# Reading an Antibody Interface on a HemN C-Terminal Domain

The target is a HemN C-terminal domain-containing protein from Oscillospiraceae; the sequence shown may be just one domain of it. The binder is an antibody Fv, with a heavy chain (HC) and a light chain (LC). Structures and outcomes here are all computed: no laboratory affinity measurement supports any statement about binding, so each one is a prediction.

Target sequence: MSLTMLEEKTCSVFDIINSYNGITIEELIDNLNSKYADSFFFNAHVTLDDLIETNVLIGRLKIDNGCIFITERGKQYLNTLK

Starting binder: VH: QVQLVQSGAEVVKPGASVKVSCKASGYTYTDNYIHWVRQAPGQGLEWIGSIYTKNGETNYAQKFQGRATLTVDTSISTAYMELSRLRSDDTAVYYCTRKGSVVSRTHGVWGKGTTVTVSS VL: DIVMTQTPLSLSVTPGQPASISCKSSQSLLDPFGFYSLSWYLQKPGQSPQSLIYKASVRASGVPDRFSGSGSGTDFTLKISRVEAEDVGVYYCGQDLYGTLTFGSGTKVEIK

Predicted complex (target, then binder):
Amino acid sequence: MSLTMLEEKTCSVFDIINSYNGITIEELIDNLNSKYADSFFFNAHVTLDDLIETNVLIGRLKIDNGCIFITERGKQYLNTLK
Amino acid sequence: QVQLVQSGAEVVKPGASVKVSCKASGYTYTDNYIHWVRQAPGQGLEWIGSIYTKNGETNYAQKFQGRATLTVDTSISTAYMELSRLRSDDTAVYYCTRKGSVVSRTHGVWGKGTTVTVSS
Amino acid sequence: DIVMTQTPLSLSVTPGQPASISCKSSQSLLDPFGFYSLSWYLQKPGQSPQSLIYKASVRASGVPDRFSGSGSGTDFTLKISRVEAEDVGVYYCGQDLYGTLTFGSGTKVEIK
């Protein structure tokens, strides 16, 4: 099964967030830089900031005191991508 | 708090160039656009161009293609807009702006503006 | 280039009454996430613009709930349920799909 580029970005970001109990945006960027080439995540087509904001708005992520958390809805969605 | 701090006012002669800076403070960002927008006296907002801060990729309004140059120096969180071959109708307030931080849900951020006056 | 057409160009409102501003884009503003990349800004006299609404309907932090945004596709509306004196200024819609940014011509809102 082939994932779209948006689905691949989402899966990667959610996996990292899921492995923490709260992660800052700086920590998330550091994790992404260590795992992936810049051209995969840090291009103009689908920005990390928009990905995070959108998934907060639809309830898959939440932000509390500057830290990003995955919700139960987000974990359910992540499972659909694996 | 995220702030965009712009360089001071400039008075320049026709035919010269100007370079305006926009420093982000309170937030390090490497995955977002900085937009440059100007406003001539009594006029509306006019987009000049945008730069994606991570990789320096730029988009320019057709009107400014070839005259505007956008750059970033991520080591000091500063974006630059250079406009060449200035004319009197380039007299305007020049703004930098970006979306608000998703982490703190701040509103979108605009600099205070840099007044550029082109006077012979 | 995406063209933004904003109406009306000016609006004179009795204090406490509603106001409505329309914005139409030359093409769909739908992004890959299913949201619309449409924002509303207010520029109060003598100030830089400030963001009011983004993603068509999400209020920016600190914006009173009398401001609401709606719309889809190419047609968007800003509503002020009860205009107050502090709401005076020029309102702009703008799109920021895929790293470009274009604006409507502005709507000047005044109290009569």

Numbering runs sequentially along each chain, not by an antibody scheme. Binder residues carry HC or LC; the others are labelled as the target's.

The site is mostly helical, with a loop from target F42 to T47 and two strand positions, I63 and I68. It mixes greasy residues (L6, I25, L51, L57, I58) with acidic ones (D38, D49, D50, E53). In the starting model, LC F33 and F35 sit among the greasy residues, while HC K99 pairs with target D50.

Each variant makes one swap in the baseline, the best design so far.

## 1. HC Y33→H

Q: HC Y33, in CDR-H1, packs against target A44, and its side chain hydrogen-bonds to that residue's backbone. What happens with histidine, a smaller aromatic ring?

A: The swap is predicted to be tolerated, with no clear change, so the baseline stays as it is. H33 keeps both contacts with target A44. That likeness probably explains the flat result, even though HC K54 loses its salt bridge with target D38.

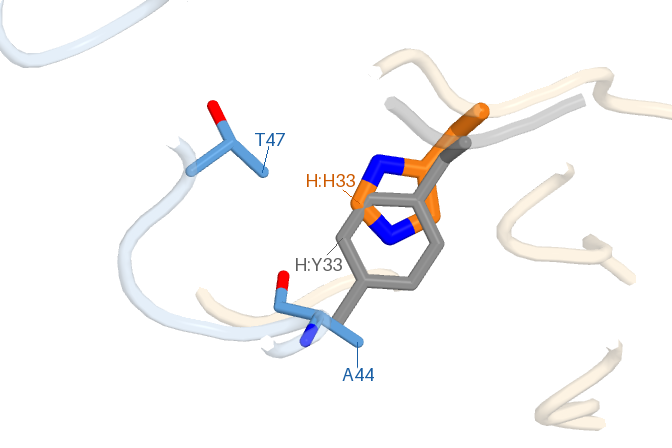
HC Y33→H beside target A44 and T47, with the old side chain gray, the new one orange and the target's residues blue. Each close-up shows one of several predicted models, with close polar atoms joined by dashes; the description keeps to bonds found in a majority of the models.

## 2. HC Y33→P

Q: The same tyrosine, with the same hold on target A44, now becomes proline, which is smaller, not aromatic and has no polar side-chain group. Can the interface spare the tyrosine?

A: This variant is more likely to bind, by the model, and becomes the new baseline. P33 gives up the A44 contacts and only grazes target T47. Elsewhere, HC T30 gains a hydrogen bond to target D49, HC Y29 reaches target I29 and HC V102 reaches target I63. These gains may outweigh the local loss.

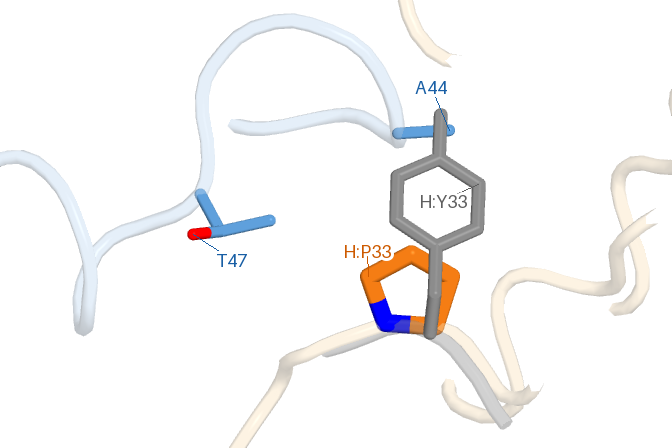
HC Y33→P beside target A44 and T47.

## 3. LC Y98→G

Q: With HC P33 in place, attention moves to CDR-L3, where LC Y98 packs against target H45. What if glycine removes the side chain altogether?

A: The predicted effect is close to neutral, and the baseline is unchanged. The packing goes, but G98 hydrogen-bonds to target H45 through its own backbone. That replacement contact may offset the lost ring.

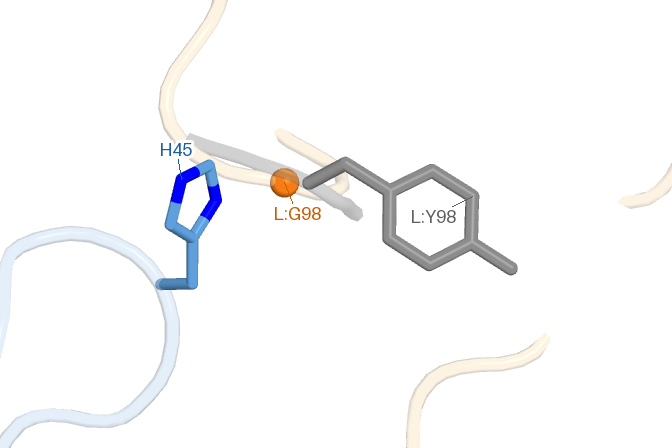
LC Y98→G beside target H45.

## 4. LC F35→I

Q: LC F35, in CDR-L1, lies against target T54, L57 and I58. Does isoleucine, also greasy but smaller and not aromatic, do the same job?

A: The variant comes out behind in the prediction, and the baseline keeps its phenylalanine. I35 still packs on target T54 and I58 but loses L57. Less greasy surface is the likely reason, and new heavy-chain hydrogen bonds to the backbones of target F42 and A44 don't make up for it.

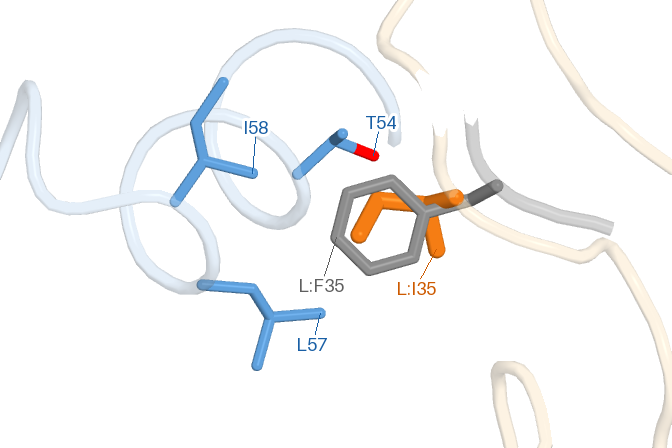
LC F35→I beside target T54, L57 and I58.

## 5. HC V102→T

Q: HC V102, in CDR-H3, packs on target E53 and I63, and its backbone hydrogen-bonds to target D49. What does threonine, similar in size but more polar, change?

A: By the model, binding is about as likely as before, so the baseline stands. T102 keeps the packing on E53 and I63, though the backbone hydrogen bond is no longer seen. The similar size probably lets it fill the same space.

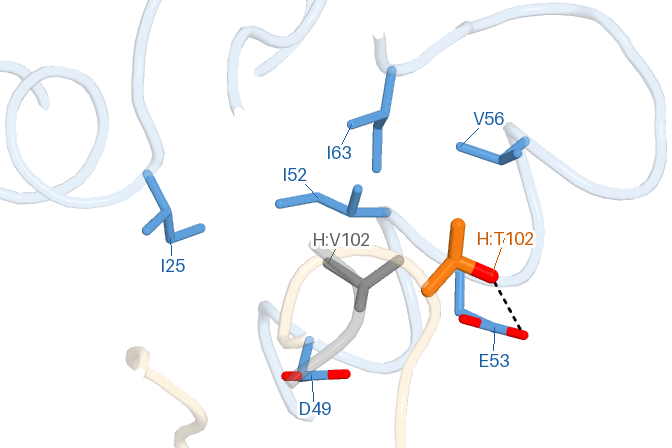
HC V102→T beside target I25, D49, I52, E53, V56 and I63.

## 6. HC V102→Y

Q: The same valine, with the same contacts, now becomes tyrosine, a much larger aromatic residue. Does more surface help?

A: The swap is predicted to be damaging, and valine stays. Y102 holds E53 and I63 and adds target V56, but again without the backbone hydrogen bond to D49. Since threonine loses that bond at no clear cost, tyrosine's bulk is the likelier problem.

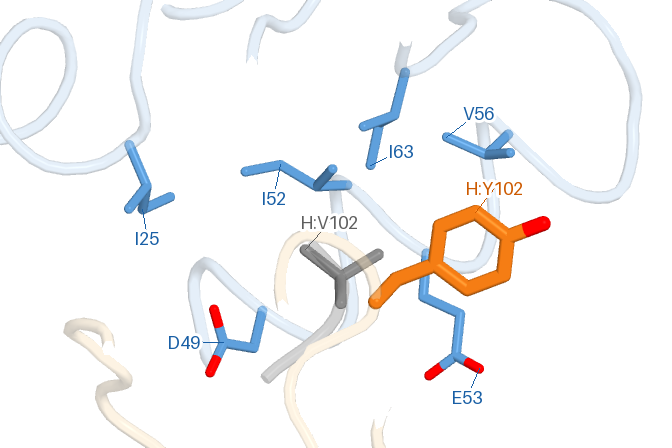
HC V102→Y beside target I25, D49, I52, E53, V56 and I63.

## 7. HC N32→W

Q: HC N32, in CDR-H1, packs on target D49. Would tryptophan, far larger and mostly nonpolar, get a better grip?

A: It underperforms in silico by a wide margin, and the baseline is kept. W32 packs on D49 and even hydrogen-bonds to it, but its neighbors suffer: HC T30 loses its hydrogen bond to D49, and HC D31 loses its contacts with target T47 and L48. The large ring probably crowds this stretch.

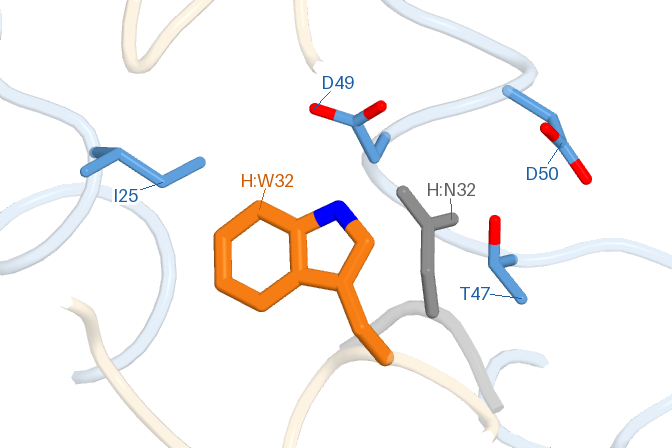
HC N32→W beside target I25, T47, D49 and D50.

## 8. HC N32→M

Q: The same asparagine against target D49 becomes methionine, which is flexible and greasy. Is it an easier fit than tryptophan?

A: The predicted effect is negative, and asparagine remains. M32 still packs on D49, so the contact list shows no loss. Like tryptophan, methionine is larger and less polar than asparagine, which may suit the acidic neighbor poorly.

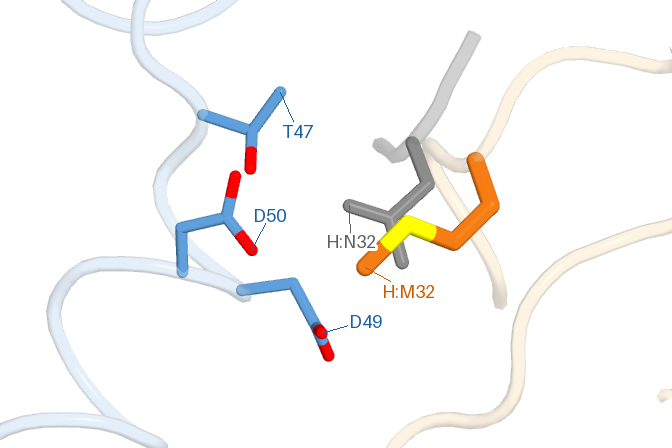
HC N32→M beside target T47, D49 and D50.

## 9. HC G100→L

Q: HC G100, in CDR-H3, comes only marginally near target D49. What does a greasy leucine side chain do there?

A: The swap is predicted to be advantageous, and the baseline now carries HC L100 as well as HC P33. Yet L100 touches D49 as lightly as glycine did. The contacts don't explain the gain.

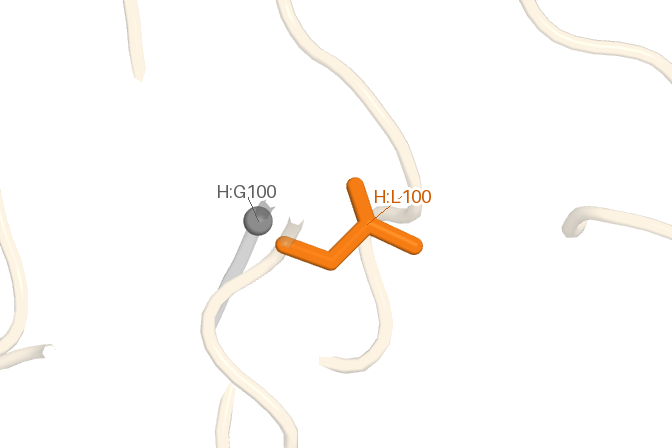
HC G100→L, with no target residue close enough to be drawn.

## 10. HC S101→K

Q: Next along CDR-H3, HC S101 makes only slight contact with target D49. Can a positively charged lysine exploit the acidic surroundings?

A: The variant is less likely to bind, by the model, and serine stays. K101 does pack on D49, so a closer contact and a favorable charge aren't enough. The contacts leave the drop unexplained.

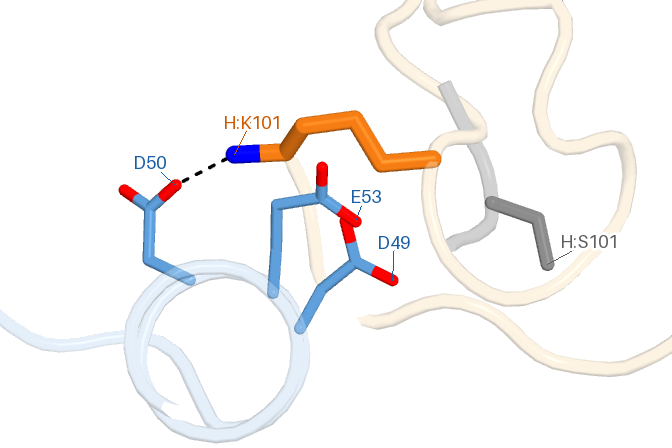
HC S101→K beside target D49, D50 and E53.

## 11. HC T30→N

Q: HC T30, in CDR-H1, hydrogen-bonds to target D49. Can asparagine, also polar, take over?

A: It comes out behind in the prediction, and the baseline holds. N30 makes no steady contact with the target, and HC D31 loses its packing on target L48. The missing hydrogen bond is a likely part of the cost.

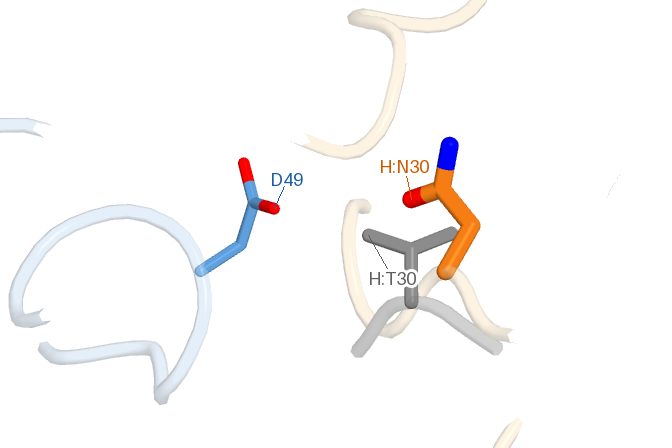
HC T30→N beside target D49.

## 12. HC K54→N

Q: HC K54, in CDR-H2, packs on target D38, an opposite charge. What if a shorter, neutral asparagine replaces it?

A: The model sees little difference, and the baseline doesn't change. N54 has no steady target contact, which suggests that the lysine's contact with D38 contributes little here.

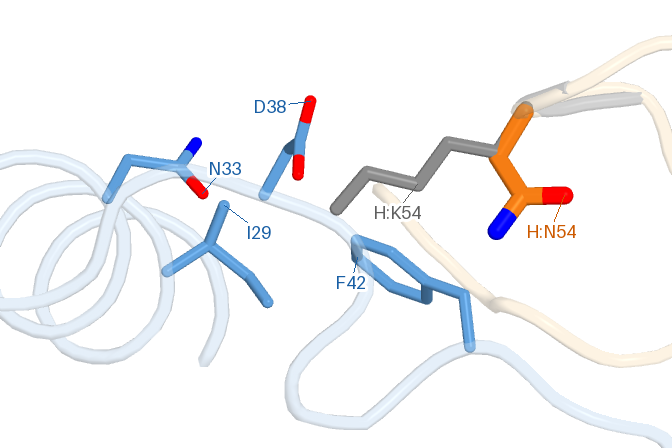
HC K54→N beside target I29, N33, D38 and F42.

## 13. LC Y54→I

Q: LC Y54, a framework residue, packs on target E53 and hydrogen-bonds to it. Is isoleucine's greasy side chain enough?

A: The swap is predicted to be damaging, so tyrosine stays. I54 scarcely meets E53, and its side chain can't hydrogen-bond. HC K99 gains a salt bridge with E53, but that doesn't rescue the variant.

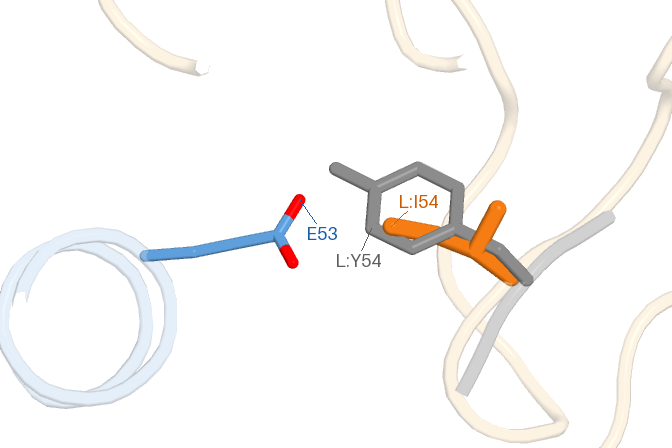
LC Y54→I beside target E53.

## 14. HC K99→R

Q: HC K99, in CDR-H3, forms a salt bridge with target D50. Does arginine, with the same charge but more bulk, serve equally well?

A: This variant underperforms in silico, and lysine is retained. R99 keeps the salt bridge, so the contacts don't account for the loss. Matching the charge is evidently not the whole story.

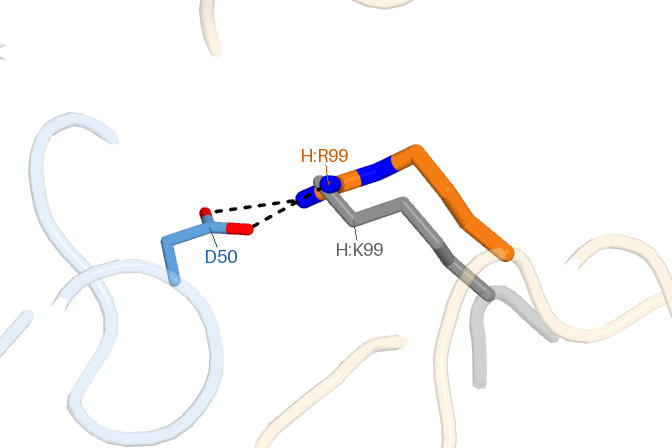
HC K99→R beside target D50.

## 15. HC S101→Y

Q: HC S101, still only lightly touching target D49, now becomes tyrosine. Does a large aromatic ring with a polar group fare differently from lysine?

A: The prediction is level with the baseline, which stays put. Y101 packs on target D49, D50 and E53, and its backbone hydrogen-bonds to D49. Meanwhile HC K99 loses its salt bridge with D50 and HC V102 its packing on E53. Gains and losses may roughly cancel.

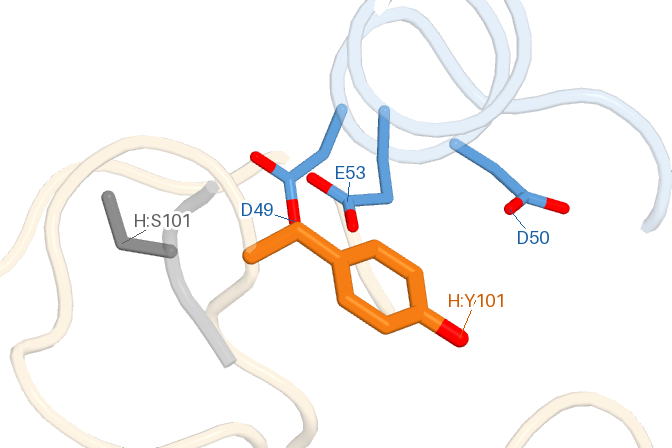
HC S101→Y beside target D49, D50 and E53.

## The final design and what this target wants

The overall best is the baseline with HC Y33→P and HC G100→L. It is predicted to be far more likely to bind than the start, though its modelled interface earns only moderate confidence.

Final binder: VH: QVQLVQSGAEVVKPGASVKVSCKASGYTYTDNPIHWVRQAPGQGLEWIGSIYTKNGETNYAQKFQGRATLTVDTSISTAYMELSRLRSDDTAVYYCTRKLSVVSRTHGVWGKGTTVTVSS VL: DIVMTQTPLSLSVTPGQPASISCKSSQSLLDPFGFYSLSWYLQKPGQSPQSLIYKASVRASGVPDRFSGSGSGTDFTLKISRVEAEDVGVYYCGQDLYGTLTFGSGTKVEIK

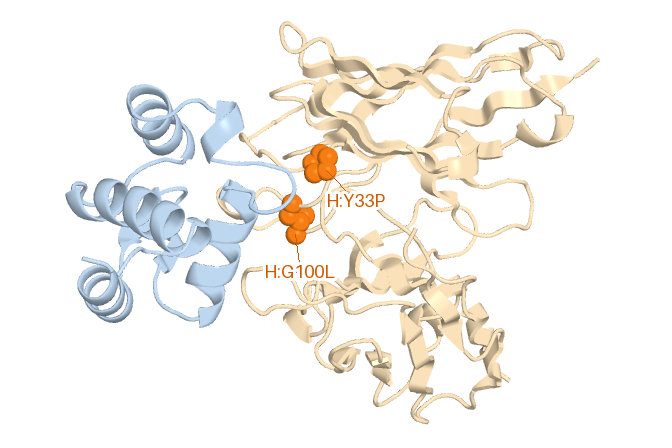
The whole final complex, with the target pale blue, the binder pale orange and the side chains that differ from the start as orange spheres.

The predictions favor a greasy light-chain patch: LC F35 should stay large and aromatic against target T54, L57 and I58. LC F33 fills a neighboring pocket but is untested. LC Y54 needs to reach target E53 with a polar group.

Around target D49 and D50, they favor threonine at HC 30, compact, polar asparagine at HC 32 and lysine at HC 99. HC 102 suits a side chain of valine's or threonine's size. Proline at HC 33 and leucine at HC 100 are favored, the latter for reasons the contacts don't show.

HC 54 and LC 98 look forgiving in the swaps tried. What to avoid is bulk at HC 32 and HC 102, and lysine at HC 101. A new contact, or even a matching charge, is no guarantee of a better prediction.